Designing an antibody Fv against a Sel1 repeat family protein

This site asks a binder to cover exposed aromatic side chains while accommodating acidic and basic residues close by, on a surface made of both helices and loops. The target is a Sel1 repeat family protein from Mortierellaceae, possibly a single domain of it, and the binder is an antibody Fv. All structures and effects described here are computed, and none has been checked by experiment.

Target sequence: MEWYLKAASQGCAAAQINIGVLYEQGHGVPQDYAQAADWYFRAARHGLVDAQHNIGVFFELGQGLPQDYSKAMEWYQKAAEKGHLGSRERLVALKEQGHGVRKDTKKQGILRRFFN

Starting Fv: VH: EVQLQQSGPELVQPGASVKISCKTSGYNFTSNKIHWVKQSHGKSLEWIGGIDPFDGKTSYKQSFKDKATLTVDKSSSTAYMELNSLTSEDSAVYYCATDSFKYWGQGTLVTVSA VL: DILLTQSPAILSVSPGERVSFSCRASQSVISLLHWFQQRINGSPRLLIEYGEDLVSGIPSRFSGSGSGTDFTLTINSVESEDIADYYCQQSYKEPLTFGSGTKLEIK

Predicted structure:
Amino acid sequence: MEWYLKAASQGCAAAQINIGVLYEQGHGVPQDYAQAADWYFRAARHGLVDAQHNIGVFFELGQGLPQDYSKAMEWYQKAAEKGHLGSRERLVALKEQGHGVRKDTKKQGILRRFFN
Amino acid sequence: EVQLQQSGPELVQPGASVKISCKTSGYNFTSNKIHWVKQSHGKSLEWIGGIDPFDGKTSYKQSFKDKATLTVDKSSSTAYMELNSLTSEDSAVYYCATDSFKYWGQGTLVTVSA
Amino acid sequence: DILLTQSPAILSVSPGERVSFSCRASQSVISLLHWFQQRINGSPRLLIEYGEDLVSGIPSRFSGSGSGTDFTLTINSVESEDIADYYCQQSYKEPLTFGSGTKLEIK
Repeated sequence: MEWYLKAASQGCAAAQINIGVLYEQGHGVPQDYAQAADWYFRAARHGLVDAQHNIGVFFELGQGLPQDYSKAMEWYQKAAEKGHLGSRERLVALKEQGHGVRKDTKKQGILRRFFN
Repeated sequence: EVQLQQSGPELVQPGASVKISCKTSGYNFTSNKIHWVKQSHGKSLEWIGGIDPFDGKTSYKQSFKDKATLTVDKSSSTAYMELNSLTSEDSAVYYCATDSFKYWGQGTLVTVSA
Repeated sequence: DILLTQSPAILSVSPGERVSFSCRASQSVISLLHWFQQRINGSPRLLIEYGEDLVSGIPSRFSGSGSGTDFTLTINSVESEDIADYYCQQSYKEPLTFGSGTKLEIK
């Protein structure tokens, strides 16, 4: 945790997503989905595709964020446009379930990043 | 093009009810919640509630639970808000908007006369 | 309910000036804070999503910053078409809430 906090304070997006994962899983800190979401938003602002996907998952499941399939699909779309396969799969699955069937514009996939 | 077209202005007497329509086009109606927002003259925006057209589930600000009723008609891609037991405090412009608040109706002026 | 406090109530600036709008939440909303413009007789128009994300079609002179409880909307060079009321709105918890607004005037 301490090494990730130092790197995150210097703007390292990979450290930010890893801190999010630690809060999501409760490893070394009490589990806190809201804190996980906050760190994923910080990482997503740097364009990290995996953080965009994880935000989508949090909206889809209502973990730390209020459940909202439309918002989940918006975030999955951002990641899918950058080549994220899991997000594309979630988009297809949600459309087949009748959610977010938009002309424009998709698992539980918790992706961890680790930096030294 | 996404559009939300609301019904026209209403002039009503105290104690009456009014039903405002919000007809949507340019997207799949069931893919997005519809929110309703009140704006009294010269004041900020106040969230009334929302409805998910997919399953008809609603949520309301507590102060509007007995005032407003939200419904949808999937066949016409239209959301409705009914306001009951109107008083002068209900005079306002009422908006519908999509879940992200990216698209808004033009507003419906409701005036409750004495 | 999450209270959003906007300050100041009125900003009066000259064209070309930089202006900033403040929004403070009574509790953390993470990044679920959004900014709207409302011109006289108009519907609200979404400018910024999730604190900092510029909405497609909005001029690049608009930007947002902040997370948690303190958020700022900035216009880096005000134009006459920017005369409007500006609102923040949170989507973190129901009831969804809007700030009291800041009116932008041009001297």

Residues are numbered sequentially along each chain. Binder residues are marked heavy-chain or light-chain, and all others belong to the target. Each candidate is made from, and compared with, the best design so far, called the incumbent.

Heavy-chain Asn28Phe, in CDR-H1, lowers predicted affinity. The asparagine rests against Val101, whereas the ring spreads along the target loop from Gly100 to Lys103. The wider contact does not explain the loss, and the starting design remains the incumbent.

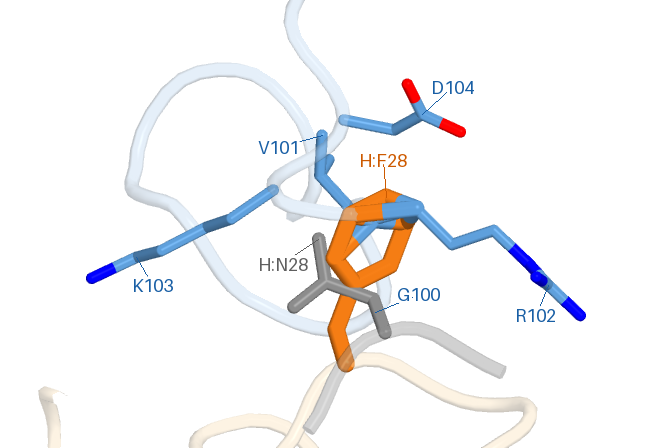
Heavy-chain Asn28Phe beside Gly100 to Asp104, with the old side chain gray, the new one orange and target residues blue. Dashes in these pictures mark polar contacts in a single prediction; the description keeps to bonds found in a majority of the models.

Heavy-chain Asn32Leu, Asp99Asn and Ser100Lys with light-chain Glu52Asp give far lower predicted affinity. No reliable binding pose emerges. In the incumbent, the heavy-chain positions lie near Ser70, Asp68 and Glu74 respectively, and light-chain Glu52 forms a salt bridge with Arg45. A shorter acid might struggle to reach that arginine, but no mutation can be singled out.

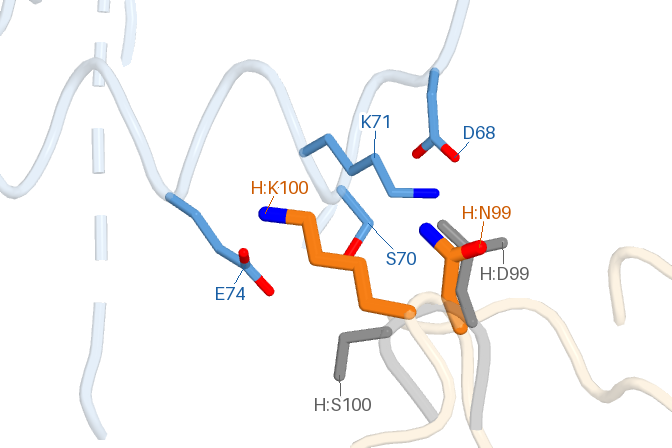
Heavy-chain Asp99Asn and Ser100Lys, overlaid on the incumbent's pose, near Asp68, Ser70, Lys71 and Glu74.

With light-chain Tyr50Val and Gly51Glu, in CDR-L2, predicted affinity is lower. The tyrosine lies against Phe41, Phe59 and Trp75 and hydrogen-bonds to Trp75 and Arg45, while valine only grazes Arg45. The new glutamate meets Phe41 and pairs with Lys71, but the pose shifts and light-chain Glu52 trades Arg45 for Lys71. New salt bridges apparently cannot replace the aromatic packing.

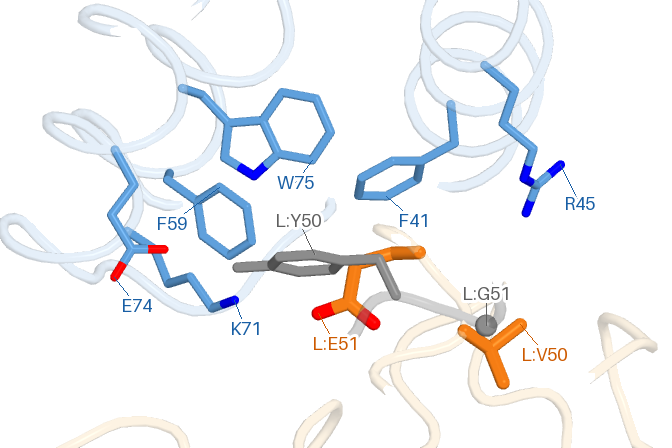
Light-chain Tyr50Val and Gly51Glu with Phe41, Arg45, Phe59, Lys71 and Trp75.

Light-chain Leu32Ile and Glu52Arg leave predicted affinity far lower. The leucine sits among Phe41, Phe59, Leu65 and Pro66, where isoleucine's earlier branching may fit poorly, and arginine would bring a positive charge up to Arg45. Either could matter, but the candidate has no dependable pose to inspect.

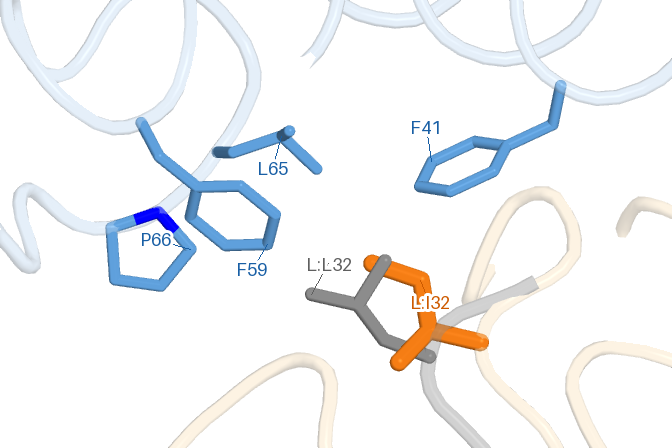
Light-chain Leu32Ile among Phe41, Phe59, Leu65 and Pro66.

Predicted affinity is lower with light-chain Ser31Asp, in CDR-L1. Both residues touch Phe41, and serine's hydrogen bond to Arg45 becomes a salt bridge. However, the carboxylate also lands close to Asp38, and that repulsion probably outweighs the gain.

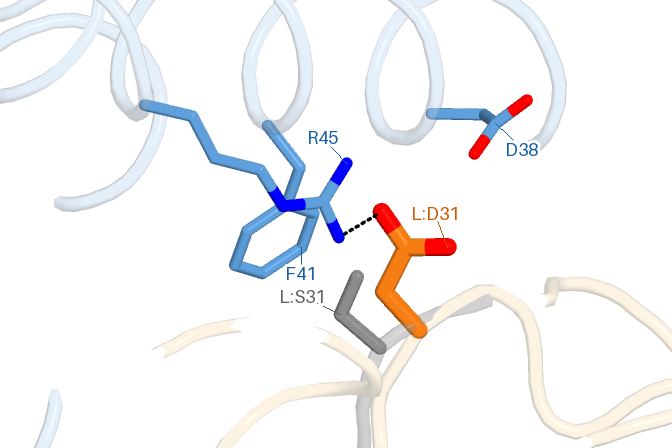
Light-chain Ser31Asp with Asp38, Phe41 and Arg45.

Heavy-chain Asp99Asn, in CDR-H3, gives higher predicted affinity when tried alone. The aspartate sits near the like charge of Asp68. The amide is about the same size but neutral, and it hydrogen-bonds to Asp68 and Ser70. Turning repulsion into bonding is the likely benefit, and this candidate becomes the incumbent.

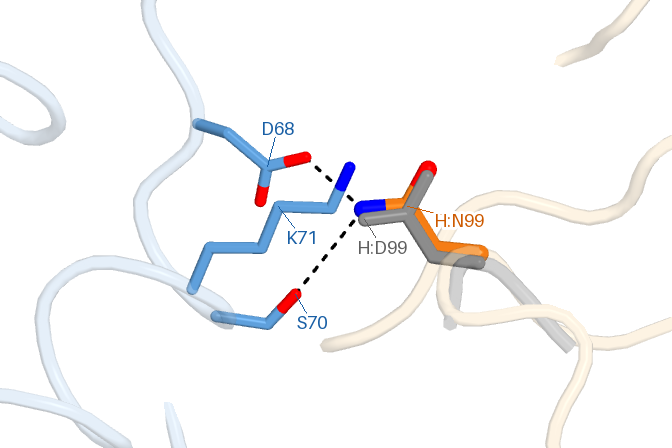
Heavy-chain Asp99Asn beside Asp68, Ser70 and Lys71.

Light-chain Tyr50Asn and Asp53Pro lower predicted affinity. Asparagine keeps the contact with Phe41 but misses Phe59 and Trp75, and proline gives up the aspartate's salt bridge to Lys78. Heavy-chain Asn99 also loses its bond to Ser70. The result again suggests that the tyrosine ring matters, although its loss is not tested alone.

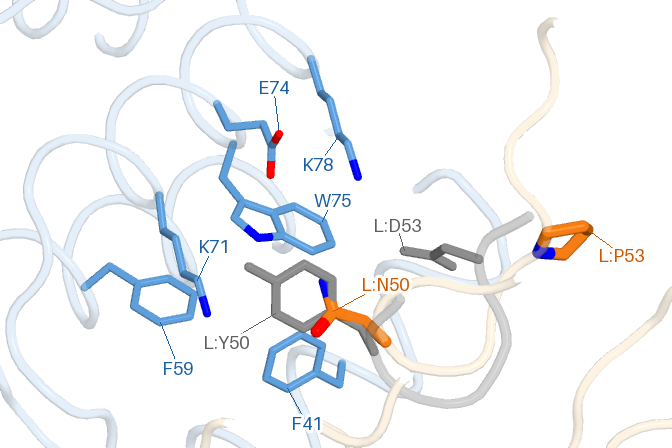
Light-chain Tyr50Asn and Asp53Pro with Phe41, Phe59, Trp75 and Lys78.

Heavy-chain Phe54Trp, in CDR-H2, leaves predicted affinity essentially unchanged. The phenylalanine only brushes Gln97 in the incumbent, and the larger indole rests on Arg102. Extra ring surface seems to add little here, so phenylalanine stays.

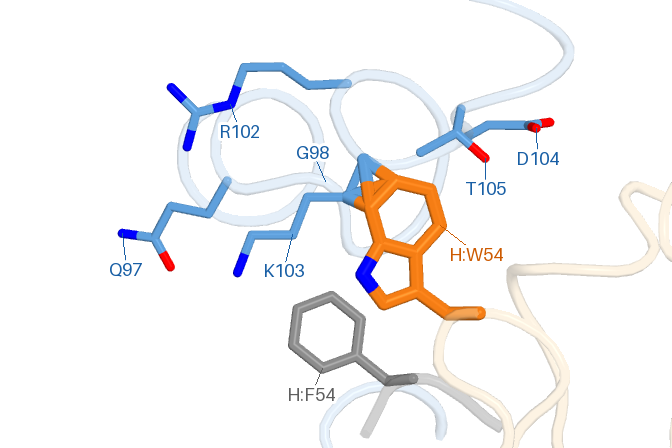
Heavy-chain Phe54Trp near Gln97, Gly98 and Arg102.

For heavy-chain Tyr27Arg and Ser31Asp with light-chain Ser91Asn and Tyr92His, predicted affinity is far lower. Heavy-chain Ser31 touches His99 and Gly100 and bonds to the Gly100 backbone, whereas its replacement makes a backbone hydrogen bond with Ser70. The other mutated positions have little or no contact before or after. Heavy-chain Asn99 loses Ser70 and light-chain Leu32 loses Pro66, so the damage may be spread across the interface.

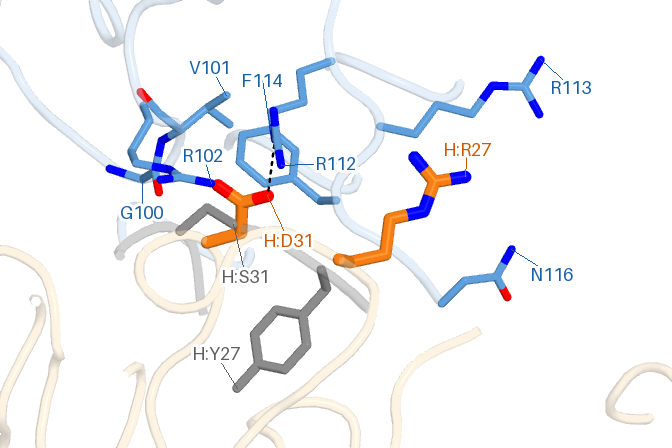
Heavy-chain Ser31Asp and Tyr27Arg, with the old binder overlaid on the new pose, and Gly100 to Arg102, Arg112 to Phe114 and Asn116.

Light-chain Ile30Tyr and Tyr92Lys also yield far lower predicted affinity. The isoleucine fits against Ala34, Ala37, Asp38 and Phe41 on a helix, while light-chain Tyr92 skims Ala34, Gly64 and Pro66. A ring may crowd the helix, and lysine has no acidic partner among those three, but without a credible pose both ideas are conjecture.

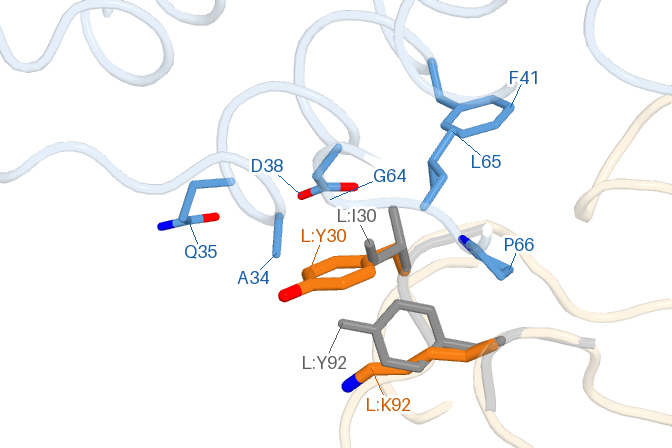
Light-chain Ile30Tyr and Tyr92Lys, overlaid on the incumbent's pose, near Ala34, Asp38, Phe41, Gly64 and Pro66.

Predicted affinity is higher with heavy-chain Ser31Gly and light-chain Tyr92Met. Glycine gives up the serine's hydrogen bond and only grazes Ser70 and Gly100, while methionine stays in faint contact with Gly64 and Pro66. Heavy-chain Phe54 gains a contact with Gly98. Glycine may let the loops settle differently, though the contacts offer no clear explanation. Both mutations enter the incumbent.

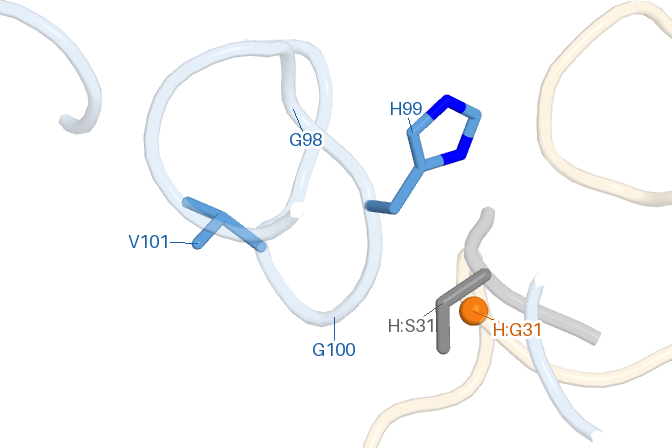
Heavy-chain Ser31Gly beside Gly98, His99, Gly100 and Val101.

Heavy-chain Thr30Ser, Asn32Glu and Asn99Leu with light-chain Ser31Gly make predicted affinity far lower. The hydrogen bonds from heavy-chain Thr30 to the Val101 backbone and from light-chain Ser31 to Arg45 disappear. Leucine touches Gly100 but cannot replace asparagine's bonds to Asp68 and Ser70. The glutamate bonds to the Gly100 backbone yet puts negative charge near Asp68 again, and the pose shifts. Several of these changes plausibly contribute.

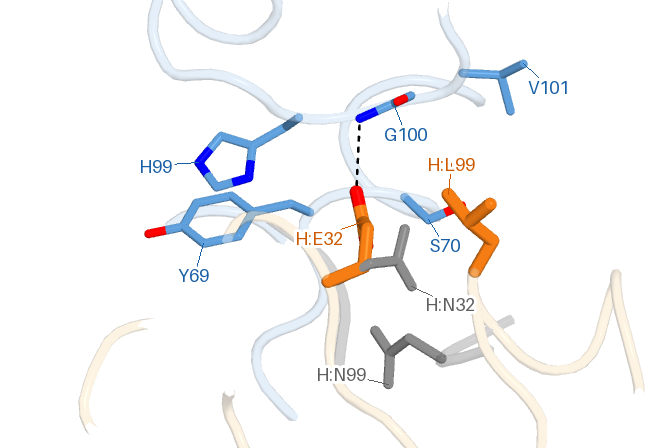
Heavy-chain Asn99Leu and Asn32Glu, with the old binder overlaid on the new pose, near Tyr69, Ser70 and His99 to Val101.

Combining heavy-chain Asn28Thr and Ser100Arg with light-chain Ile30Phe and Ser31Pro gives far lower predicted affinity. The mutations put heavy-chain Asn28's bond to the Gly100 backbone at risk, add a long cation near Glu74, place a ring against the Ala34 to Phe41 helix, and remove the hydroxyl that bonds to Arg45. With no convincing pose, their effects cannot be separated.

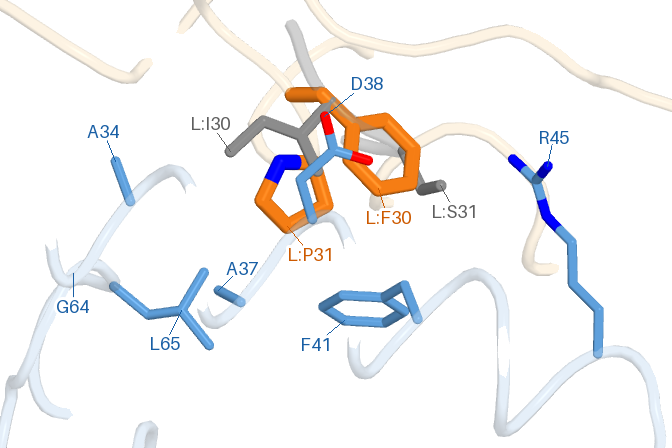
Light-chain Ile30Phe and Ser31Pro with Ala34, Ala37, Asp38, Phe41 and Arg45.

Heavy-chain Asn32Leu with light-chain Ser31Pro, Ser91Asp and Met92Tyr gives higher predicted affinity. Where asparagine only brushes Ser70, leucine packs against Val101, and heavy-chain Tyr27 and Asn28 gain contacts with that valine too. Aspartate turns a glancing contact with Lys71 into a salt bridge. Proline keeps Phe41 but loses the bond to Arg45, and the restored tyrosine remains peripheral. Light-chain Ile30 slips off Ala37 and Phe41, while light-chain Ser67 gains a bond to Asp38.

The new packing and charge pairing are plausible sources of the gain, though neither is isolated. The same leucine and proline each appeared in a weaker candidate, so the accompanying mutations matter. All four carry into the incumbent.

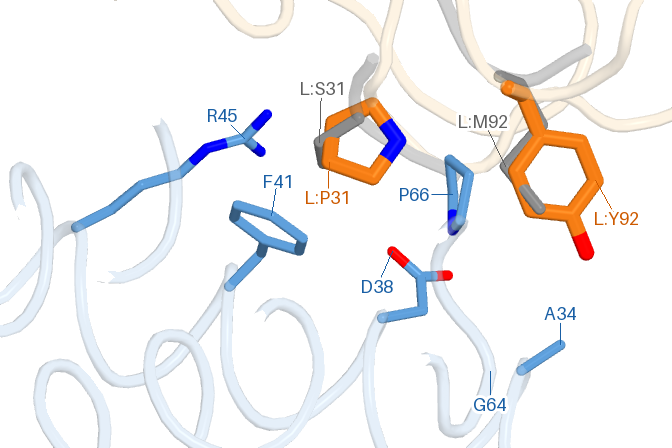
Light-chain Ser31Pro and Met92Tyr with Ala34, Asp38, Phe41, Arg45, Gly64 and Pro66.

With heavy-chain Leu32Phe and light-chain Tyr92Asn, predicted affinity is lower. Phenylalanine reaches Ser70 and Gly100 as well as Val101, and the asparagine remains marginal. However, heavy-chain Tyr27 loses Val101, heavy-chain Asn28 loses its backbone bond to that residue, and heavy-chain Asn99 loses its bond to Asp68. The ring may be displacing its neighbors, and the incumbent stands.

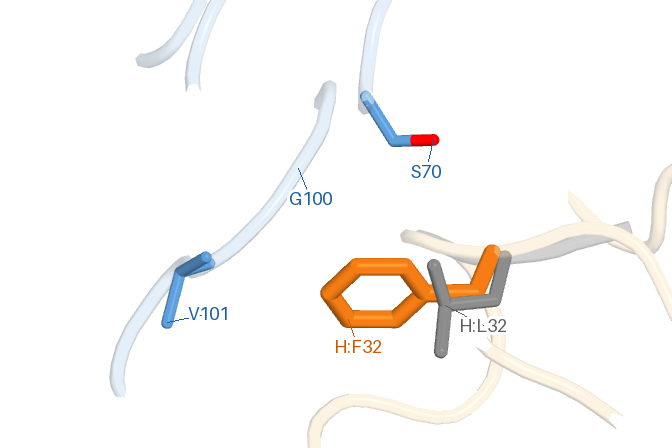
Heavy-chain Leu32Phe beside Ser70, Gly100 and Val101.

The best design overall carries heavy-chain Ser31Gly, Asn32Leu and Asp99Asn and light-chain Ser31Pro and Ser91Asp. Its interface is modelled with confidence, and its predicted affinity is far higher than that of the starting design.

Final Fv: VH: EVQLQQSGPELVQPGASVKISCKTSGYNFTGLKIHWVKQSHGKSLEWIGGIDPFDGKTSYKQSFKDKATLTVDKSSSTAYMELNSLTSEDSAVYYCATNSFKYWGQGTLVTVSA VL: DILLTQSPAILSVSPGERVSFSCRASQSVIPLLHWFQQRINGSPRLLIEYGEDLVSGIPSRFSGSGSGTDFTLTINSVESEDIADYYCQQDYKEPLTFGSGTKLEIK

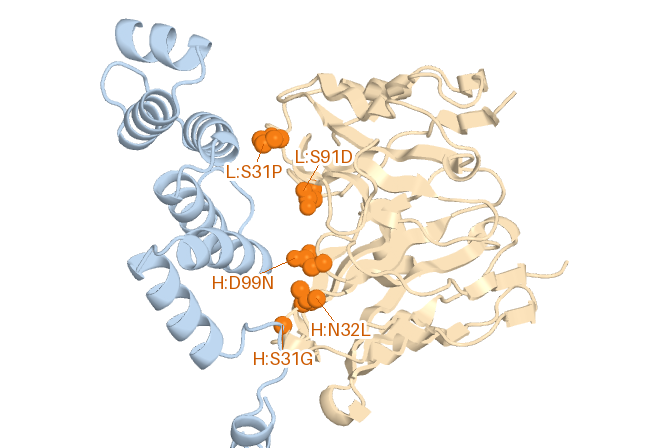
The final complex, with the target pale blue, the binder pale orange and side chains that differ from the start as orange spheres.

On the target's hydrophobic patch, the predictions favor light-chain Leu32 and Tyr50 covering Phe41, Phe59, Leu65, Pro66 and Trp75, with light-chain Ile30 and Pro31 along the adjoining helix. Along the Gln97 to Val101 loop, they favor heavy-chain Tyr27 and Leu32 around Val101, heavy-chain Asn28 bonding to the backbone, and an aromatic ring at heavy-chain position 54. Candidates with rings at heavy-chain 28 or 32 or light-chain 30, or with smaller residues at light-chain 50, all have lower predicted affinity, though mostly alongside other mutations.

Among the polar contacts, the clearest preference is for a neutral amide at heavy-chain 99, facing Asp68 and Ser70. The favored design also pairs light-chain Glu52 with Arg45, light-chain Asp91 with Lys71, and heavy-chain Lys102 with Glu74. The predictions argue against placing an acid beside Asp68 or Asp38, even where it gains another bond in return.